Student: The target is interleukin-4 from Microchiroptera, with this sequence: MHLTSQLIPVLVCLLACTSNFIHGHKLILQEIIKTLNFRTVPKDWCMELTVADVLTAPKNTTENEVFCRATMVLRQIYKHHTCLNSRSLKKLDRNLSSMANMTNCPVNKDNMTTLKNFLERLKSIMQEKYAKS

The starting minibinder has this sequence: GIEKILKEFIKEIRKAFSGFIKKIKEDNELMEDDDDEEENAIFFQFIFGKAAQKLVPILLKYTIKILKEENQ

The predicted pose of the binder on its target:
């Protein structure tokens, strides 16, 4: 009696907190899109940088894999190039990584694309997820 | 008994949250000193909701088990 009477109020509080996940998910996507619209447009020469084409994924790719692979590409860029606002990229990295339950996912480098194409495709994917949330 | 149920509960919690705290610490290290307070609140609100989502089914499962044991 005593133990379950203590657990039930905790369960009720946790259930109330799960509604924050759905709202928070939408807010995180909105922040990602805002960053991609405003603060990550690089100089013309930077848009020609070659990055791994991780967003042209087959239909069996999970959401966790999309977010994780995107973070890995972004980390390679801001570690090695100064043409992008590193503050904006770190902010984008944190928001994308928070959407994934995994870290340090493998990145297939067999196919390459431009940074411009990568950012445009990332934005398109995030806009689609936002509309469906 | 209850002791066995609680040991299983703790084990399942540890398994479900393995790596979760480490990932949150890694994500939090990407914060800048001048990050705005609203953006940080959005981030932690989302993280708190994720933790709750992981915990709810486990807590429900073991609350039912404890209730059954207490009614024997």

All structures and outcomes here are computed rather than measured, so real binding may differ.

Would the I2L and E26D variant be expected to bind less well than the starting design?

Tutor: No, about as well. In the binder's first helix, residue 2 only grazes target Leu3 as either isoleucine or leucine. Shortening Glu26 to aspartate loses a faint contact with target Thr103. The starting design remains the current lead.

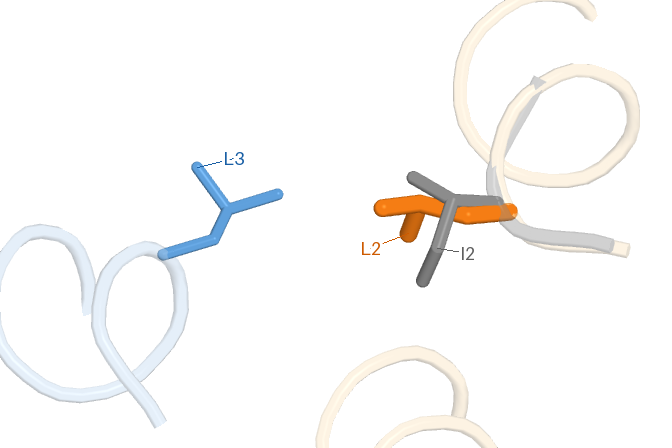
I2L beside target Leu3, with the old side chain in gray, the new one in orange and the target residue in blue. Throughout, dashed lines are the polar contacts of just the one model drawn; a bond that most other predictions lack is treated as absent in the text.

Student: If M31L were the only difference from the current lead, would predicted binding remain the same?

Tutor: Yes, roughly. Met31, in the loop between the binder's helices, rests against target Arg94, and the similarly hydrophobic leucine does likewise. The mutation is not kept.

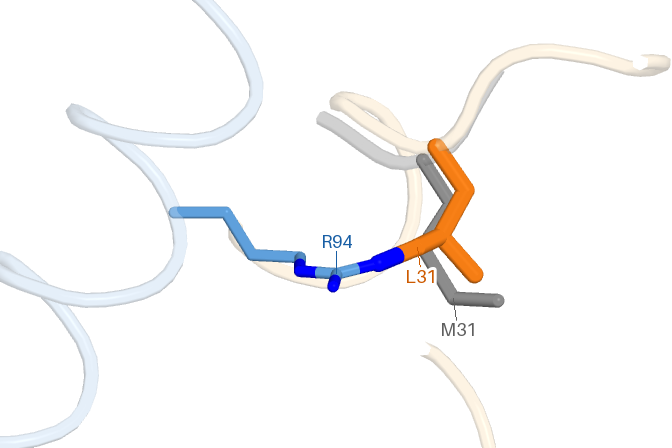
M31L next to target Arg94.

Student: Does the Q45L variant retain less predicted affinity?

Tutor: No, it retains about the same. Gln45, in the binder's second helix, skims target Asn20, His23, Gly24 and Leu27. Leucine settles against Asn20 alone, and the current lead stands.

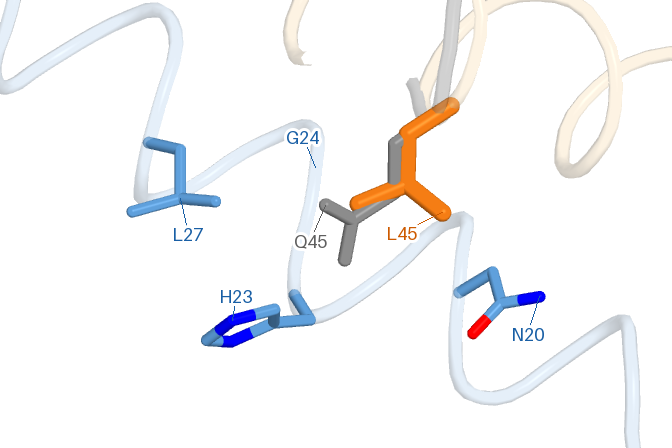
Q45L with target Asn20, His23, Gly24 and Leu27.

Student: Does L55E reduce the modelled affinity?

Tutor: Yes, sharply, so it is discarded. Leu55 in the second helix lies against target Leu14. The glutamate variant cannot be placed on the target with confidence, so its contacts are unknown. A likely cause is the cost of burying a charge against a hydrophobic surface.

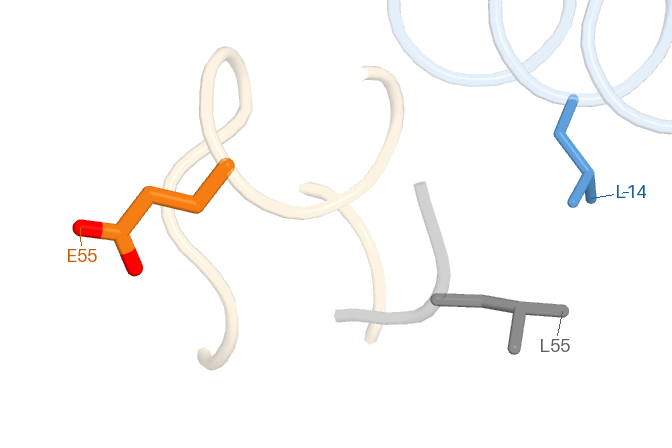
L55E near target Leu14, with the variant overlaid on the earlier design's pose.

Student: Would the F43Y and Q45N variant bind less well than the current lead?

Tutor: No, it is predicted to bind better. In the second helix, Phe43 touches target Arg94 and Ser98, whereas tyrosine, with its added hydroxyl, keeps just Arg94. The shorter Asn45 only brushes target Asn20 and Gly24.

Elsewhere, binder Lys23, Asp27 and Leu30 gain packing against target Ser98, Arg94 and Lys90 respectively, although Lys23 loses its hydrogen bonds to the target backbone and its contact with Met102. This comparison cannot credit either mutation alone. Both enter the current lead.

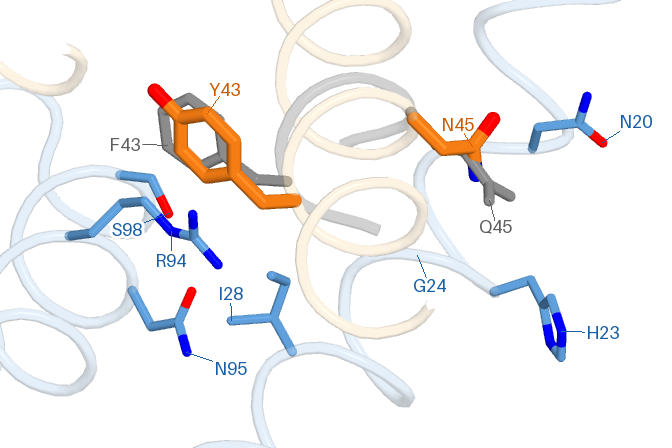
F43Y and Q45N among target residues including Asn20, Gly24, Arg94 and Ser98.

Student: With E39S and I66L added, would binding be expected to stay the same?

Tutor: Yes, about the same, and neither is kept. Glu39 in the second helix forms a salt bridge with target Lys91 but sits near the like-charged target Glu31. Serine hydrogen-bonds to both, and through its backbone to target Arg94, so losing an attraction may offset losing a repulsion. Binder residue 66 meets target Leu3 either way.

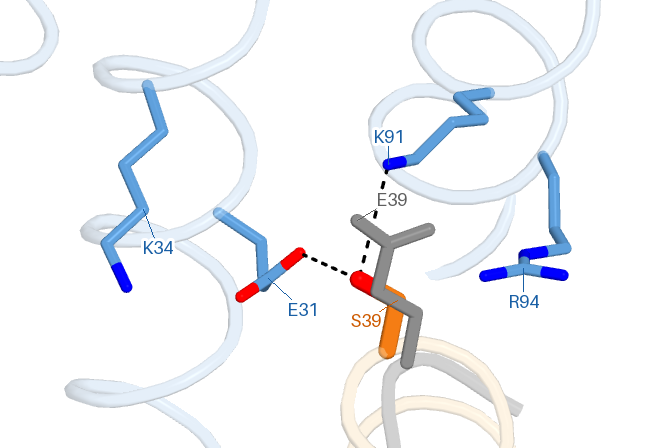
E39S with target Glu31, Lys34, Lys91 and Arg94.

Student: Does the Q53F and T63Y variant hold less affinity than the current lead?

Tutor: No, its computed affinity is similar. Along the second helix, Phe53 keeps glutamine's contact with target Phe21 and adds Thr18. Thr63 hardly reaches target Leu7, while tyrosine spreads over Thr4, Leu7, Ile8 and Leu11. The contacts do not explain why this wider coverage brings no gain, and both mutations are dropped.

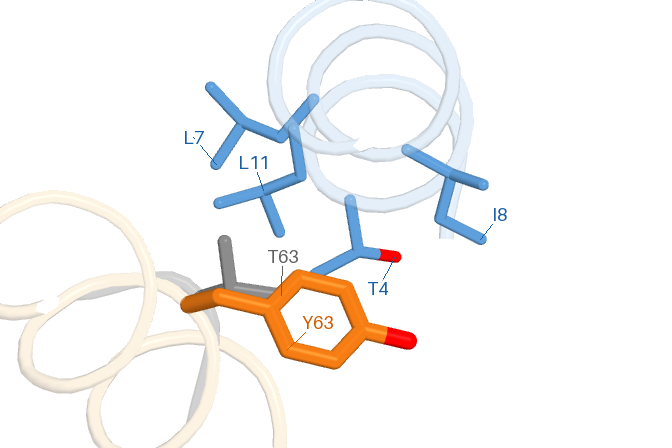
T63Y with target Thr4, Leu7, Ile8 and Leu11.

Student: Does L55Y lower the predicted affinity?

Tutor: Yes, it does. Tyrosine makes only glancing contact with target Leu14, where leucine sits snugly. Binder Leu6 also loses target Leu3, and binder Leu30 loses target Lys90 and Asp93. Together with the glutamate result, this suggests that the site prefers a moderately sized, wholly nonpolar side chain. Leu55 stays.

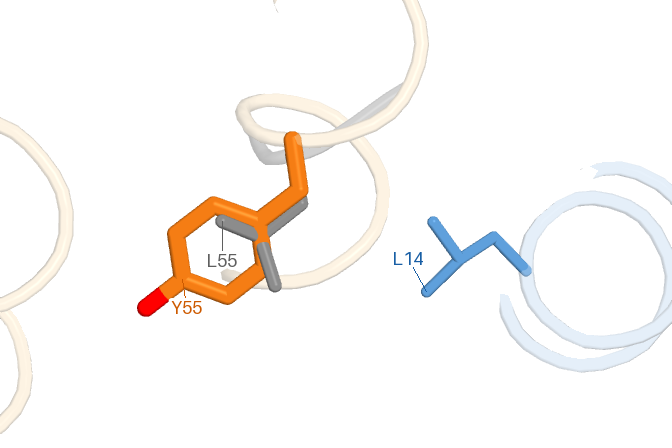
L55Y beside target Leu14.

Student: Would the F46V and K50T variant bind more weakly?

Tutor: No, it is modelled to bind about as well. Phe46 in the second helix spans target Phe21, Gly24, His25, Ile28, Ser98 and Met99, while valine keeps Gly24, Ile28 and Ser98. Thr50 gives up lysine's hydrogen bonds to target Asn101 and the nearby backbone. Changes elsewhere, including a new salt bridge from binder Asp27 to target Arg75, may compensate. The current lead is unchanged.

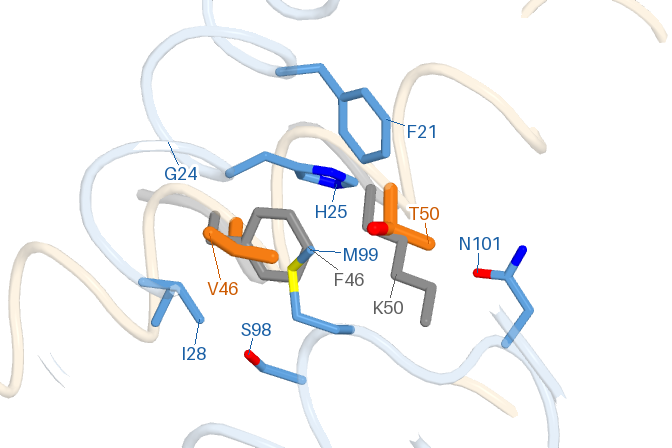
F46V and K50T with target Phe21, Gly24, His25, Ile28, Ser98, Met99 and Asn101.

Student: If Q53L were the only change, would predicted binding hold steady?

Tutor: Yes, more or less. Like phenylalanine earlier, leucine adds target Thr18 to the existing contact with Phe21. Extra hydrophobic surface seems to earn little here, so Gln53 remains.

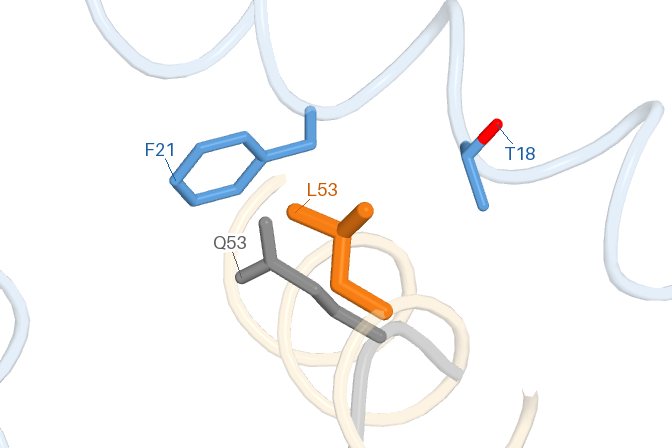
Q53L beside target Thr18 and Phe21.

Student: Does the D35H and I47V variant retain less affinity?

Tutor: No, it is expected to retain about as much. In the binder's loop, His35 loses aspartate's salt bridge to target Arg87 and finds no stable partner. Residue 47 in the second helix only skims target Ser98, before and after. That salt bridge looks dispensable, but neither mutation is adopted.

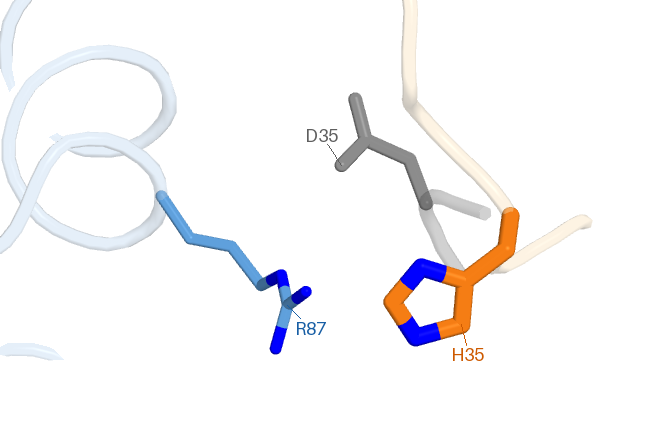
D35H with target Arg87.

Student: Do L59T and I66L together reduce the computed affinity?

Tutor: No, they leave it about where it is. Leu59 in the second helix lies across target Leu7, Val10 and Leu11, and the smaller, more polar threonine keeps only Leu11. Leu66 exchanges packing against target Leu3 for faint contact with Thr4 and Leu7. Binder Phe9 now meets target Leu7, perhaps making up some of the loss. Neither is carried forward.

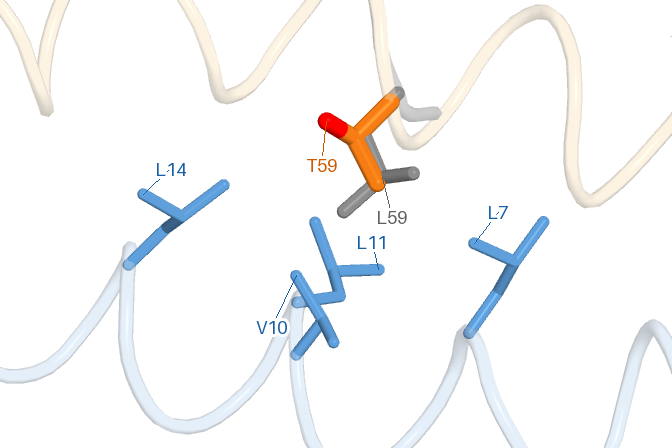
L59T with target Leu7, Val10, Leu11 and Leu14.

Student: Would the I47E variant be predicted to bind less well?

Tutor: No, about equally well. Isoleucine scarcely reaches target Ser98, whereas glutamate hydrogen-bonds to it. Meanwhile binder Lys50 loses its bond to the backbone of target Ala100. Having a polar partner may be why a charge is tolerated here, unlike at position 55. The current lead keeps Ile47.

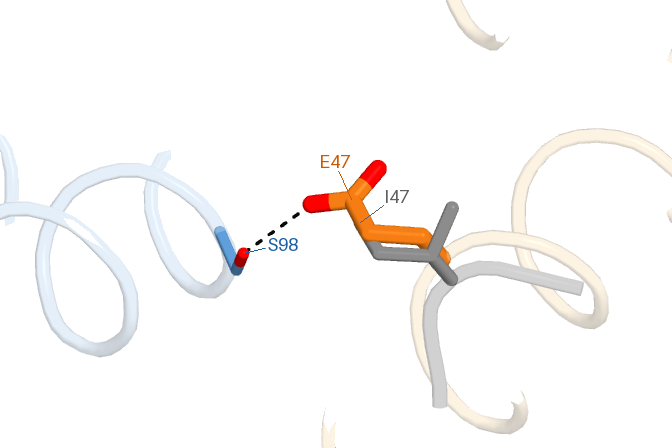
I47E next to target Ser98.

Student: If K23Y and M31W were the only differences, would binding remain the same?

Tutor: No, it is predicted to decrease. In the first helix, Tyr23 keeps lysine's contacts with target Ser97 and Ser98 and adds hydrogen bonds to the backbone of Arg94 and Ser98. Trp31 rests on target Arg94 as methionine does, but binder Leu30 loses its packing against target Lys90 and Arg94. The bulky rings may unsettle the loop, though neither can be blamed separately. Both are dropped.

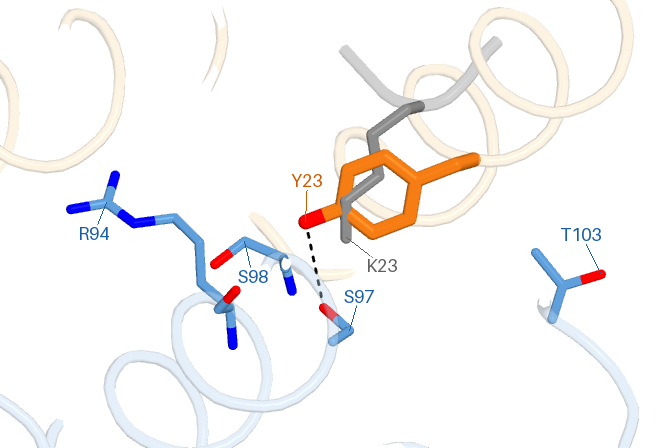
K23Y with target Arg94, Ser97, Ser98 and Thr103.

Student: Does the T63I variant have less modelled affinity than the current lead?

Tutor: No, about the same. Isoleucine nestles against target Leu7, Ile8 and Leu11, where threonine just grazes Leu7. As with tyrosine, covering this hydrophobic patch gives no clear advantage, and Thr63 stays.

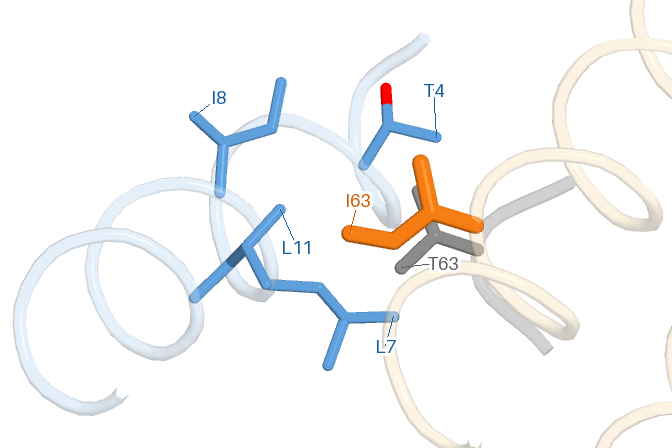
T63I with target Thr4, Leu7, Ile8 and Leu11.

Student: Do L6I and E32R reduce the expected affinity?

Tutor: No, they leave it much as it is. In the first helix, Ile6 has a looser contact with target Leu3 than leucine does. In the loop, reversing the charge of Glu32 removes its salt bridge to target Lys90, and arginine makes no lasting contact. This bridge also appears optional. Neither mutation is kept.

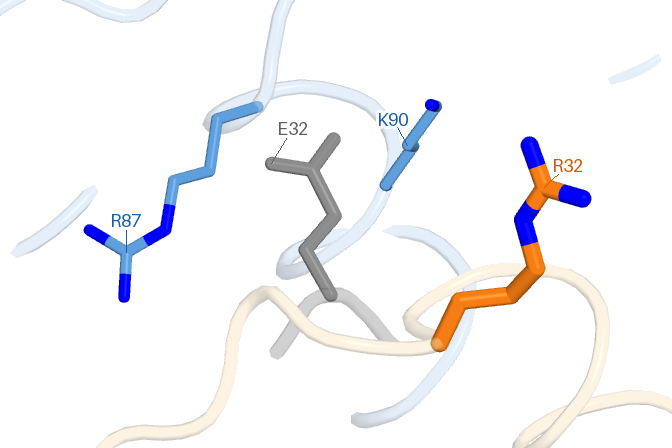
E32R with target Arg87 and Lys90.

Student: Would M31L, now made alongside Tyr43 and Asn45, give weaker binding than the current lead?

Tutor: No, it is predicted to give far stronger binding, and it joins the current lead. Met31 touches only target Arg94, but Leu31 now fits against Lys90, Lys91 and Arg94. Lysine and arginine have long hydrocarbon stems, which can cradle a branched nonpolar side chain. Binder Lys23 also regains hydrogen bonds to the backbone of target Ser97 and Ala100, and the backbone of binder Glu26 bonds to target Arg75.

The same mutation makes little difference in the starting design, so its benefit appears to depend on the changes at 43, 45 or both.

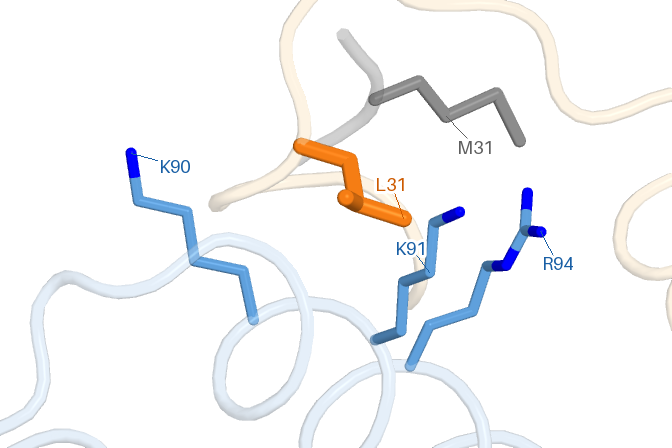
M31L with target Lys90, Lys91 and Arg94.

Student: Would predicted binding stay the same with I42Y as the only change?

Tutor: No, it would fall steeply. Ile42 in the second helix sits against target Leu27, Ile28 and Glu31, and tyrosine loses Ile28. Its long, flat ring probably fits this spot less well than a compact, branched chain. Ile42 is retained.

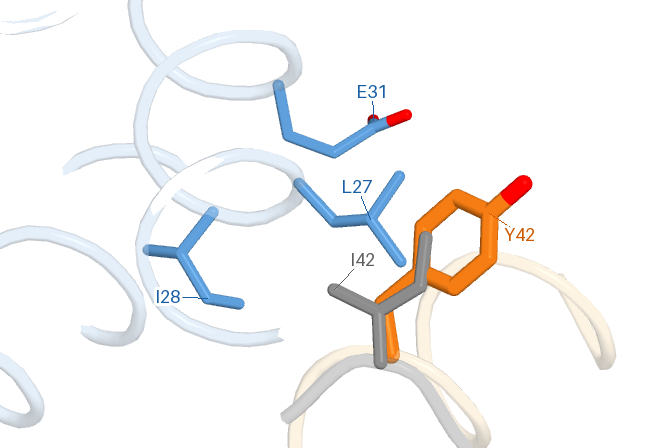
I42Y with target Leu27, Ile28 and Glu31.

Student: Does the Y43F variant retain less affinity than the current lead?

Tutor: Yes, far less in the prediction, so Tyr43 stays. Both rings lie against target Arg94 and Ser98, so their own contacts do not explain the gap. Elsewhere, binder Glu26 loses its backbone bond to target Arg75 and its packing against Thr103, and binder Asp27 loses packing against target Ser97. This variant isolates the hydroxyl, which may help seat the binder when Leu31 and Asn45 are present.

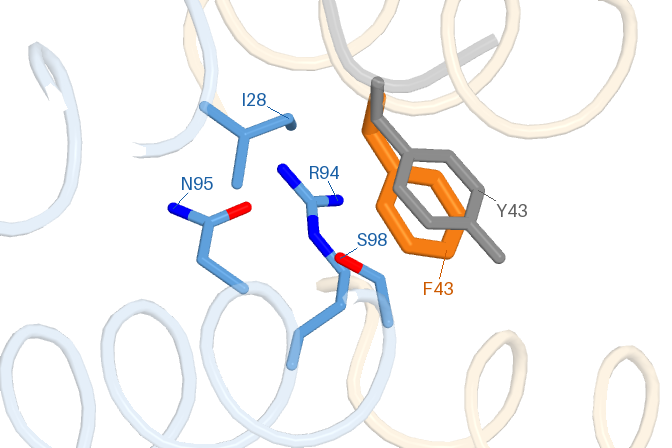
Y43F with target Ile28, Arg94, Asn95 and Ser98.

Student: Which design comes out best overall?

Tutor: The one carrying M31L, F43Y and Q45N, which is predicted to bind far better than the starting design and has a confidently modelled interface.

Its sequence is: GIEKILKEFIKEIRKAFSGFIKKIKEDNELLEDDDDEEENAIYFNFIFGKAAQKLVPILLKYTIKILKEENQ

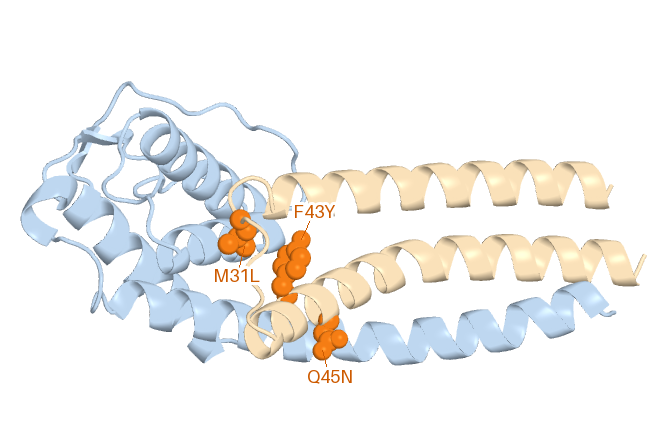
The final complex, with the target in pale blue, the binder in pale orange and the side chains changed by M31L, F43Y and Q45N as orange spheres.

Student: What does this target want from a binder?

Tutor: The predictions favor leucine at binder position 31, against target Lys90, Lys91 and Arg94, together with tyrosine at 43, against Arg94 and Ser98. Asn45 accompanies them, but its own contribution is untested. They also favor branched nonpolar side chains at binder positions 42 and 55, with isoleucine on target Leu27 and Ile28 and leucine on target Leu14.

Around these, binder Phe46, Val56 and Leu59 extend the hydrophobic face, while Lys23, Asp27, Asn40 and Lys50 supply hydrogen bonds. Smaller residues at 46, 50 and 59 are tolerated in the combinations tried. Extra packing at 53 or 63 adds little predicted affinity, and the loop salt bridges from 32 and 35 each seem expendable.

The changes to avoid, on these predictions, are glutamate or tyrosine at 55, tyrosine at 42, the pairing of Tyr23 with Trp31, and removal of the Tyr43 hydroxyl.